Student: The target is a pentatricopeptide repeat-containing protein from Pentapetalae: MVSVSVSLSTNLTVNPSLKLSKQKSRQNPLNSTLKFLSKSGKLDEAFHLLLESQKSKTPIGSPNLESYTTLLHACISRKSLDHGQTLYLYLLKDNKSFLNNPILKSKFITLFSVCGLVDEARRVFENDIKEMGHLPESVWVAMAIGYSKNGKVKEALLVYCNMLSWGVEPGNFAFSVALKACSELLDLRIGKGVHAQIIKANEEPDQVVHNALLRLYTECGSFDAKSPSTLLSASPLYLLFCKMLSGW

The starting minibinder is: MTEEQKKLLKRIEEVNKEVEKVIEEFFKKHPGGENFTKEEFKEFRRKLSELGDEYEDAAFLYL

Folding the sequences together gives this model.
């Protein structure tokens, strides 16, 4: 059986206009200058340059994906909501296709989430409901972590569950955020479901996923938290530890 | 891949190694999952939680 996540490609792969724009923008000195200013932390200068370039309106002179990503990374680092919103409006006006690019979508979700605006992150996440099954796992996980970081633990878990319902295959980051949510909610039933998904996954769990499983069972389990000398040997924790030593 | 992404990926790898170390040390100190105090178990869980948070932080910025 071929899963939808296995057959899906990135927006860059299926969007020839994004590929063409990227190629043309590599020859544009705007790209090197924007990247330099962003990496130097000179966001006001970078955004001044960006907005001045919009006035000239040359399609060949537009910034490429890497330039937007670098700008957005700098906005995230400084928690600069104003610059991030300016970039969002800039793209909405003349470069709307970039707002559906999963790399930028993930970064806008991250920006709004670190700034405490998780509802705005959700609106970015859902801006094209028809294409939700085509979003890569990384975008789903960014939204789930955004909820988790803002104390919206149930919402984080719901995003994980919805990702599964759309046929998107979870990776280690998805497992980690889902198990963390289960631990915080003390929901062992759903957590055991995530554990079963990890066992069936084609990808070997990393040590952090093992850590998240251990947290789940130590915080939720009937493993005797009232007796400090409790036998772990009969518990899921010991079995999980033995599997970590022998590999999966 | 940017220089920032390379640093984040390296941090994720470092967190994974530390998790392995913490789990190994606990079960070496408490063979068979026996003979640990309530305070030792609480500290073990605290270390697991802290490392999980560090991973999530790095993953969030990496994605």
């Amino acid at each position: 059986m071929v899963s939808v996540s296995v057959s899906l490609s990135t927006n860059l792969t299926v969007n020839p206009s994004l590929k063409l724009s990227k190629q043309k923008s590599r020859q544009n000195p705007l790209n090197s200058t924007l990247k330099f200013l962003s990496k130097s932390g000179k966001l006001d200068e970078a955004f001044h340059l960006l907005l001045e370039s919009q006035k000239s309106k040359t399609p060949i002179g537009s910034p490429n994906l890497e330039s937007y990503t670098t700008l957005l990374h700098a906005c995230i680092s400084r928690k600069s909501l104003d610059h991030g919103q300016t970039l969002y409006l800039y793209l909405l006006k003349d470069n709307k296709s970039f707002l559906n690019n999963p790399i930028l979508k993930s970064k806008f979700i991250t920006l709004f989430s670190v700034c405490g605006l998780v509802d705005e992150a959700r609106r970015v996440f859902e801006n094209d409901i028809k294409e939700m099954g085509h979003l890569p796992e990384s975008v789903w996980v960014a939204m789930a972590i955004g909820y988790s970081k803002n104390g919206k633990v149930k919402e984080a878990l719901l995003v994980y569950c919805n990702m599964l319902s759309w046929g998107v295959e979870p990776g280690n980051f998805a497992f980690s955020v889902a198990l963390k949510a289960c631990s915080e909610l003390l929901d062992l039933r759903i957590g055991k479901g995530v554990h079963a998904q990890i066992i069936k996954a084609n990808e070997e769990p990393d040590q952090v996923v093992h850590n998240a499983l251990l947290r789940l069972y130590t915080e939720c389990g009937s493993f005797d938290a009232k007796s400090p000398s409790t036998l772990l040997s009969a518990s899921p924790l010991y079995l999980l530890f033995c599997k970590m030593l022998s590999g999966w | 891949m940017t220089e920032e992404q390379k640093k984040l990926l390296k941090r994720i790898e470092e967190v994974n190694k530390e998790v392995e170390k913490v789990i190994e040390e606990f079960f070496k100190k408490h063979p068979g999952g026996e003979n640990f105090t309530k305070e030792e178990f609480k500290e073990f869980r605290r270390k697991l939680s802290e490392l999980g948070d560090e991973y999530e932080d790095a993953a969030f910025l990496y994605l």

Every structure and outcome here is predicted, not measured.

The first candidate makes two swaps in the binder's second helix, K38R and D57P. K38 has no steady contact, while D57 forms a salt bridge with the target's K149. Would they disrupt predicted binding?

Tutor: Yes, predicted binding is badly disrupted, and no reliable pose emerges. Proline cannot form that bridge and tends to break helices, making it the likelier culprit.

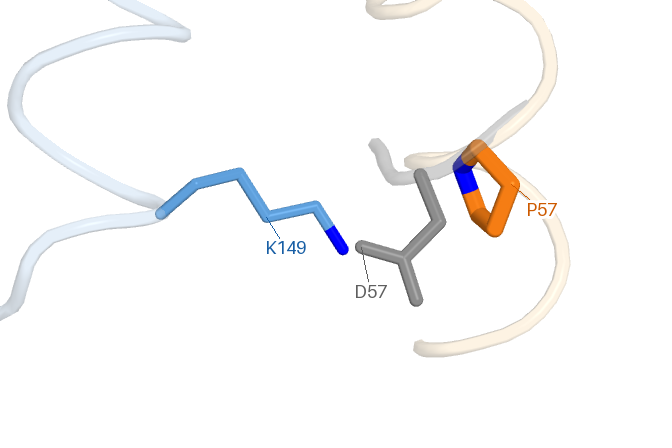
D57P beside the target's K149, with the old side chain gray, the new one orange and target residues blue. Dashes in these pictures mark polar contacts in a single prediction; only those that persist from model to model count as bonds in the text.

Student: Binder Y55 lies against the target's F173, S176 and V208 and hydrogen-bonds to D206. The terminal L63 nestles among target S138, V141, A142 and F173. How would Y55L with L63Q change engagement?

Tutor: Predicted engagement weakens greatly, leaving the placement uncertain. Losing the tyrosine or making the terminus polar could each be responsible.

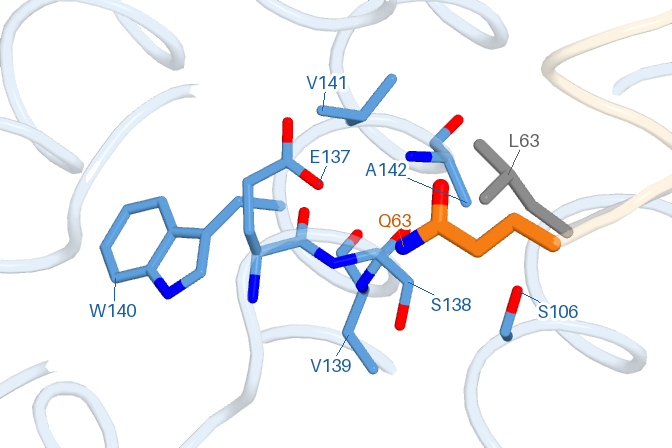
L63Q overlaid on the earlier pose, near target S138, V141 and A142.

Student: Binder F36, in the connecting loop, has no steady partner, and L48 in the second helix meets target N211. Would you expect F36N with L48Y to help?

Tutor: No, they should hinder engagement severely. Y48 reaches target N211 and L214, but the binder shifts and its N16 loses target D206. Tyrosine may be too bulky here.

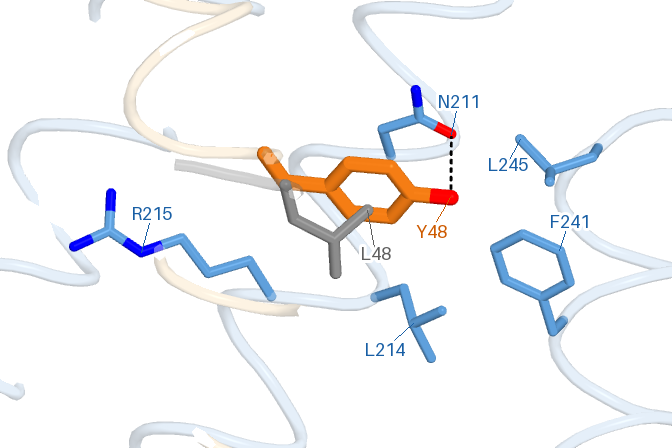
L48Y near target N211, L214 and R215.

Student: G52, in the binder's second helix, only grazes target N211. Does G52Q weaken modelled binding?

Tutor: No, it strengthens predicted binding, giving the best design so far. Glutamine hydrogen-bonds to target R215 and the backbone of S176, and rests against K180. It apparently fills a polar space that glycine leaves empty.

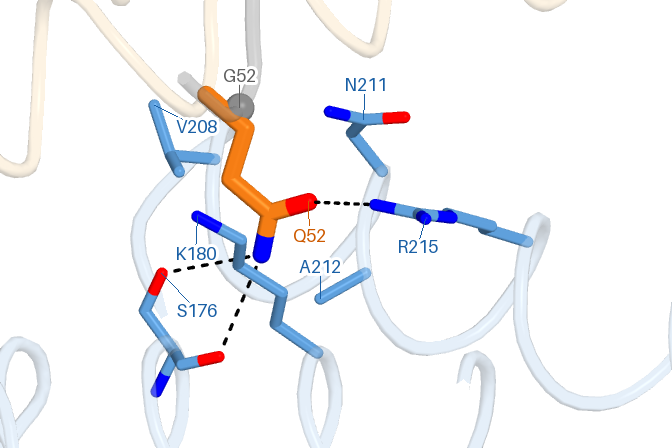
G52Q among target S176, K180 and R215.

Student: Binder E20, in the first helix, touches target Q207, and L63 touches S138, V141 and F173. Does E20L with L63K compromise recognition?

Tutor: Yes, predicted recognition suffers greatly. L20 hardly reaches Q207. K63 pairs with target E137 but loses V141, and the pose shifts, loosening binder F60. Position 63 may need a hydrophobic residue, though E20L could share the blame.

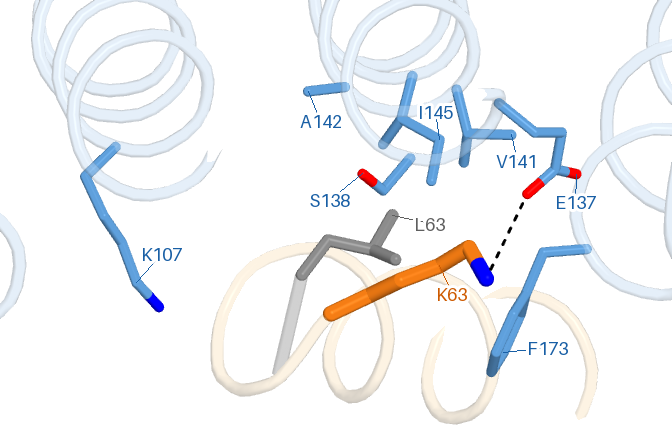
L63K near target E137, S138, V141 and F173.

Student: Binder Q52 hydrogen-bonds to target S176 and R215. Is the Q52R variant predicted to bind weaker or stronger than the best design so far?

Tutor: Probably neither; the predictions are roughly equal, so Q52 stays. Arginine still lies along K180 but brings its positive charge near R215. A new hydrogen bond from binder S49 to R215 may compensate.

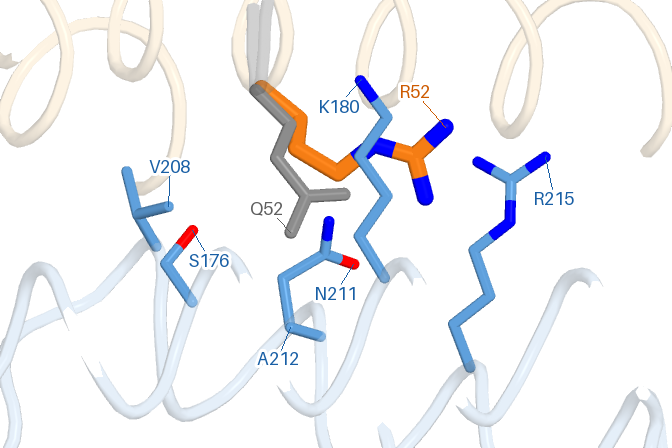
Q52R near target K180 and R215.

Student: Would Q52M with L61Q disrupt predicted binding? The pair replaces that same glutamine and a late second-helix leucine whose backbone bonds to target K107.

Tutor: Yes, modelled binding is much worse. Q61 keeps the backbone bond, while M52 settles against target V208, N211 and A212 without glutamine's hydrogen bonds. Arginine lacks those too and is tolerated, so their loss alone seems an insufficient explanation.

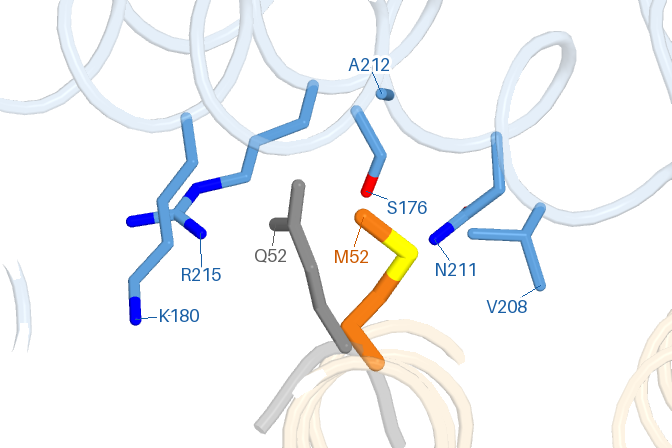
Q52M near target V208, N211 and A212.

Student: F41, in the binder's second helix, rests on target T218. How would F41A change engagement?

Tutor: Predicted engagement is about unchanged, and the swap is not kept. A41 and binder F26 touch target M244, and binder F27 meets L237. These contacts may offset the missing ring.

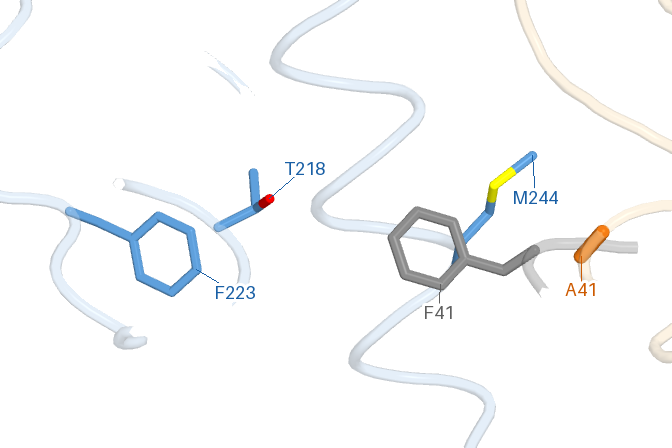
F41A with target T218, F223 and M244.

Student: Binder Y55 bonds to target D206, and F60 sits among T110, V114, A142, I145 and G146. Would you expect Y55R with F60W to help?

Tutor: No, they should hinder engagement greatly. R55 forms a salt bridge with D206 and W60 keeps its neighbors, yet binder N16 loses its bonds to the backbone of target Q207 and V208. The longer side chains may push the binder out of register.

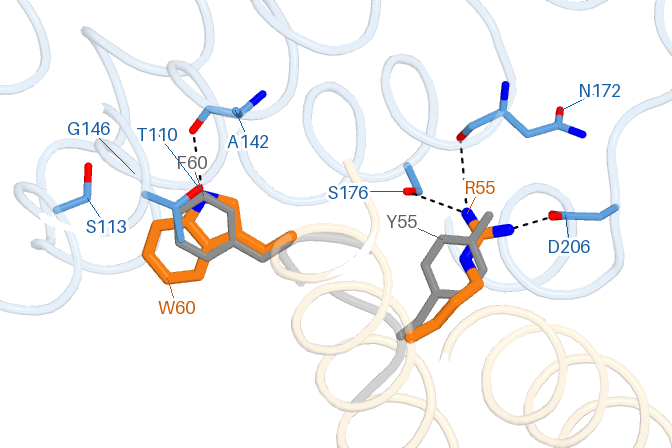
F60W and Y55R near target T110, A142, S176 and D206.

Student: Does Y55F with L61I weaken computed binding? Again, binder Y55 bonds to target D206, and L61's backbone to K107.

Tutor: Yes, sharply, in the prediction. I61 keeps its bond, and F55 still touches F173 and V208 but has no hydroxyl for D206. That loss could matter, as could isoleucine's poorer fit in a helix.

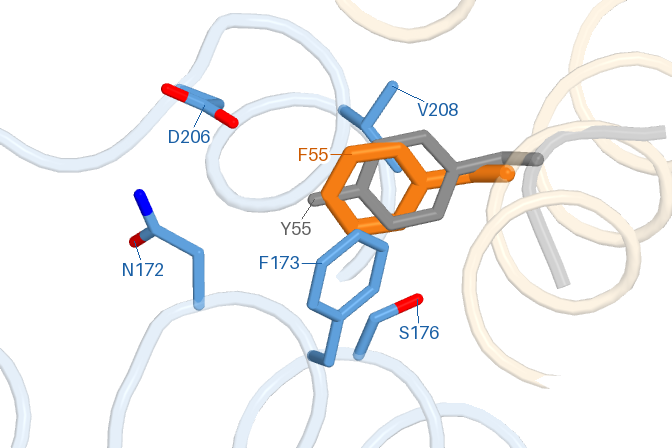
Y55F near target F173, D206 and V208.

Student: Binder F36 lacks a steady partner, and F41 touches target T218. Does F36Y with F41Y compromise recognition?

Tutor: No, predicted recognition improves, and this becomes the best design so far. The pose shifts, with Y36 reaching target L237 and Y41 staying on T218. The added loop contact may help, but neither swap can be credited alone.

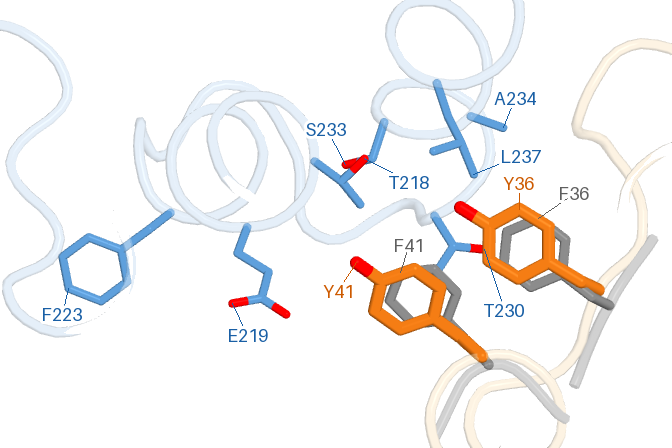
F41Y and F36Y near target T218, E219 and L237.

Student: Binder E24, in the first helix, brushes target F241, and Y41 rests on T218. Is the E24V, Y41W variant predicted to bind weaker or stronger?

Tutor: Weaker, going by the prediction. V24 finds no steady partner. W41 adds target F223, but binder Q52 loses S176 and V208, so the larger ring may disturb the helix's seating.

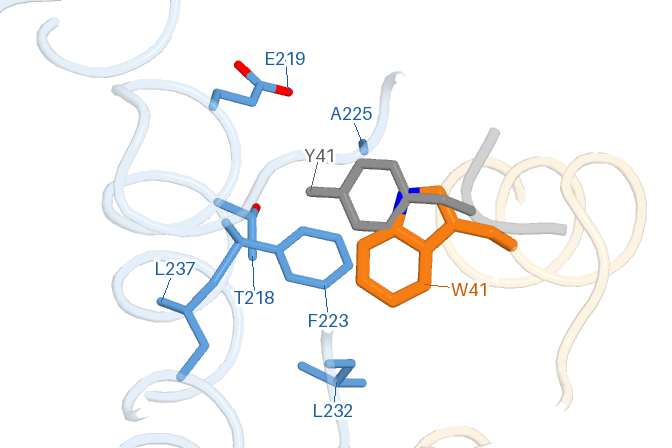
Y41W near target T218 and F223.

Student: Binder F27, in the first helix, contacts target L237, Y238 and F241, while E56 in the second pairs with K180. Would F27Y with E56L disrupt modelled binding?

Tutor: No, predicted binding looks undisturbed, though neither swap is adopted. Y27 retains only Y238, and L56 trades the salt bridge for target I145 and V177. Hydrophobic contact plausibly substitutes for the charge pair.

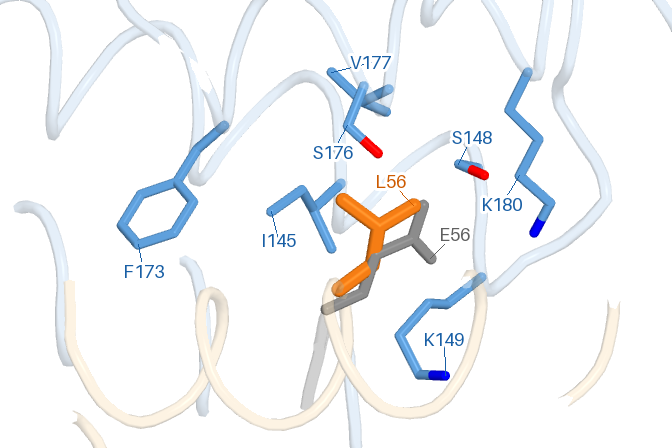
E56L near target I145, V177 and K180.

Student: Binder L8, in the first helix, has no steady contact, and L48 leans on target N211. How would L8M with L48G change engagement?

Tutor: They strengthen predicted engagement, making this the best design so far. M8 has no steady partner and G48 scarcely meets N211, but binder V19 gains N211, Y41 gains E219 and D53 pairs with K149. Less bulk at 48 may let the helices settle, consistent with the tyrosine result, though M8 could contribute.

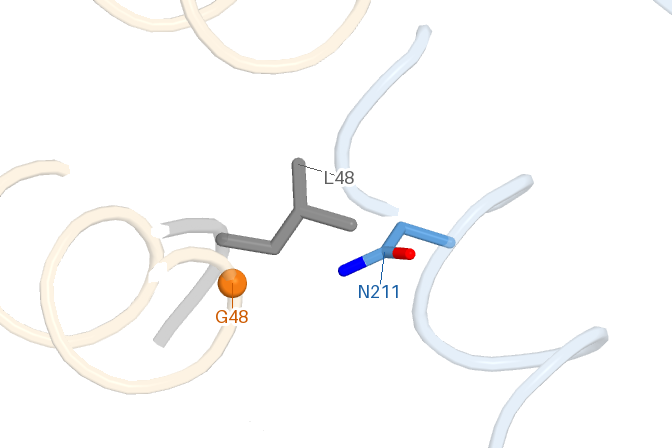
L48G beside target N211.

Student: Binder E24 now has no steady contact. Would you expect E24K to help?

Tutor: No, predicted engagement seems unaffected, so E24 stays. Lysine only skims target L245, suggesting this position is peripheral.

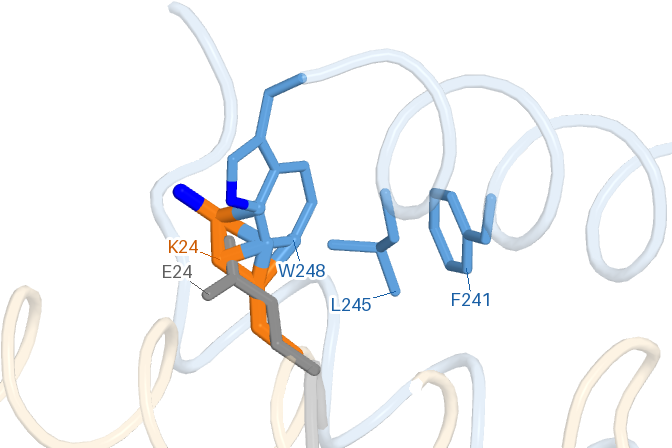
E24K near target F241, L245 and W248.

Student: Which design is best overall?

Tutor: The one carrying L8M, F36Y, F41Y, L48G and G52Q, predicted to bind far better than the start, with a confidently modelled interface: MTEEQKKMLKRIEEVNKEVEKVIEEFFKKHPGGENYTKEEYKEFRRKGSELQDEYEDAAFLYL

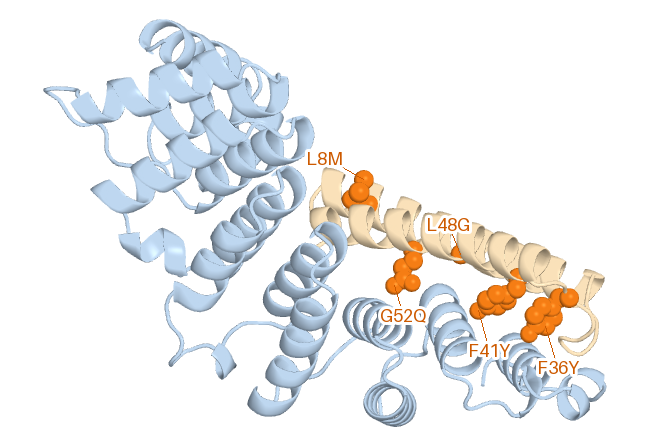
The final complex, with the target pale blue, the binder pale orange and the changed side chains as orange spheres.

Student: What does this target want from a binder?

Tutor: The predictions favor hydrophobic side chains at binder I12, A59, Y62 and L63 around target F173, and F60 against A142 and I145. They favor Y55 and N16 hydrogen-bonding to target D206, and acidic D53 and D57 facing K149. Glutamine at 52, reaching the target's S176 backbone, is the only gain traced to a single swap, although arginine does about as well.

Further along, binder F27 and Y36 cover target L237, Y41 meets T218 and E219, and a small residue seems to suit 48. Position 56 appears to accept glutamate or leucine.

The predictions argue against proline at 57, polar residues at 63, tyrosine at 48, tryptophan at 41 or 60, and replacing Y55. Each of those warnings comes from paired swaps, so the individual blame remains an inference.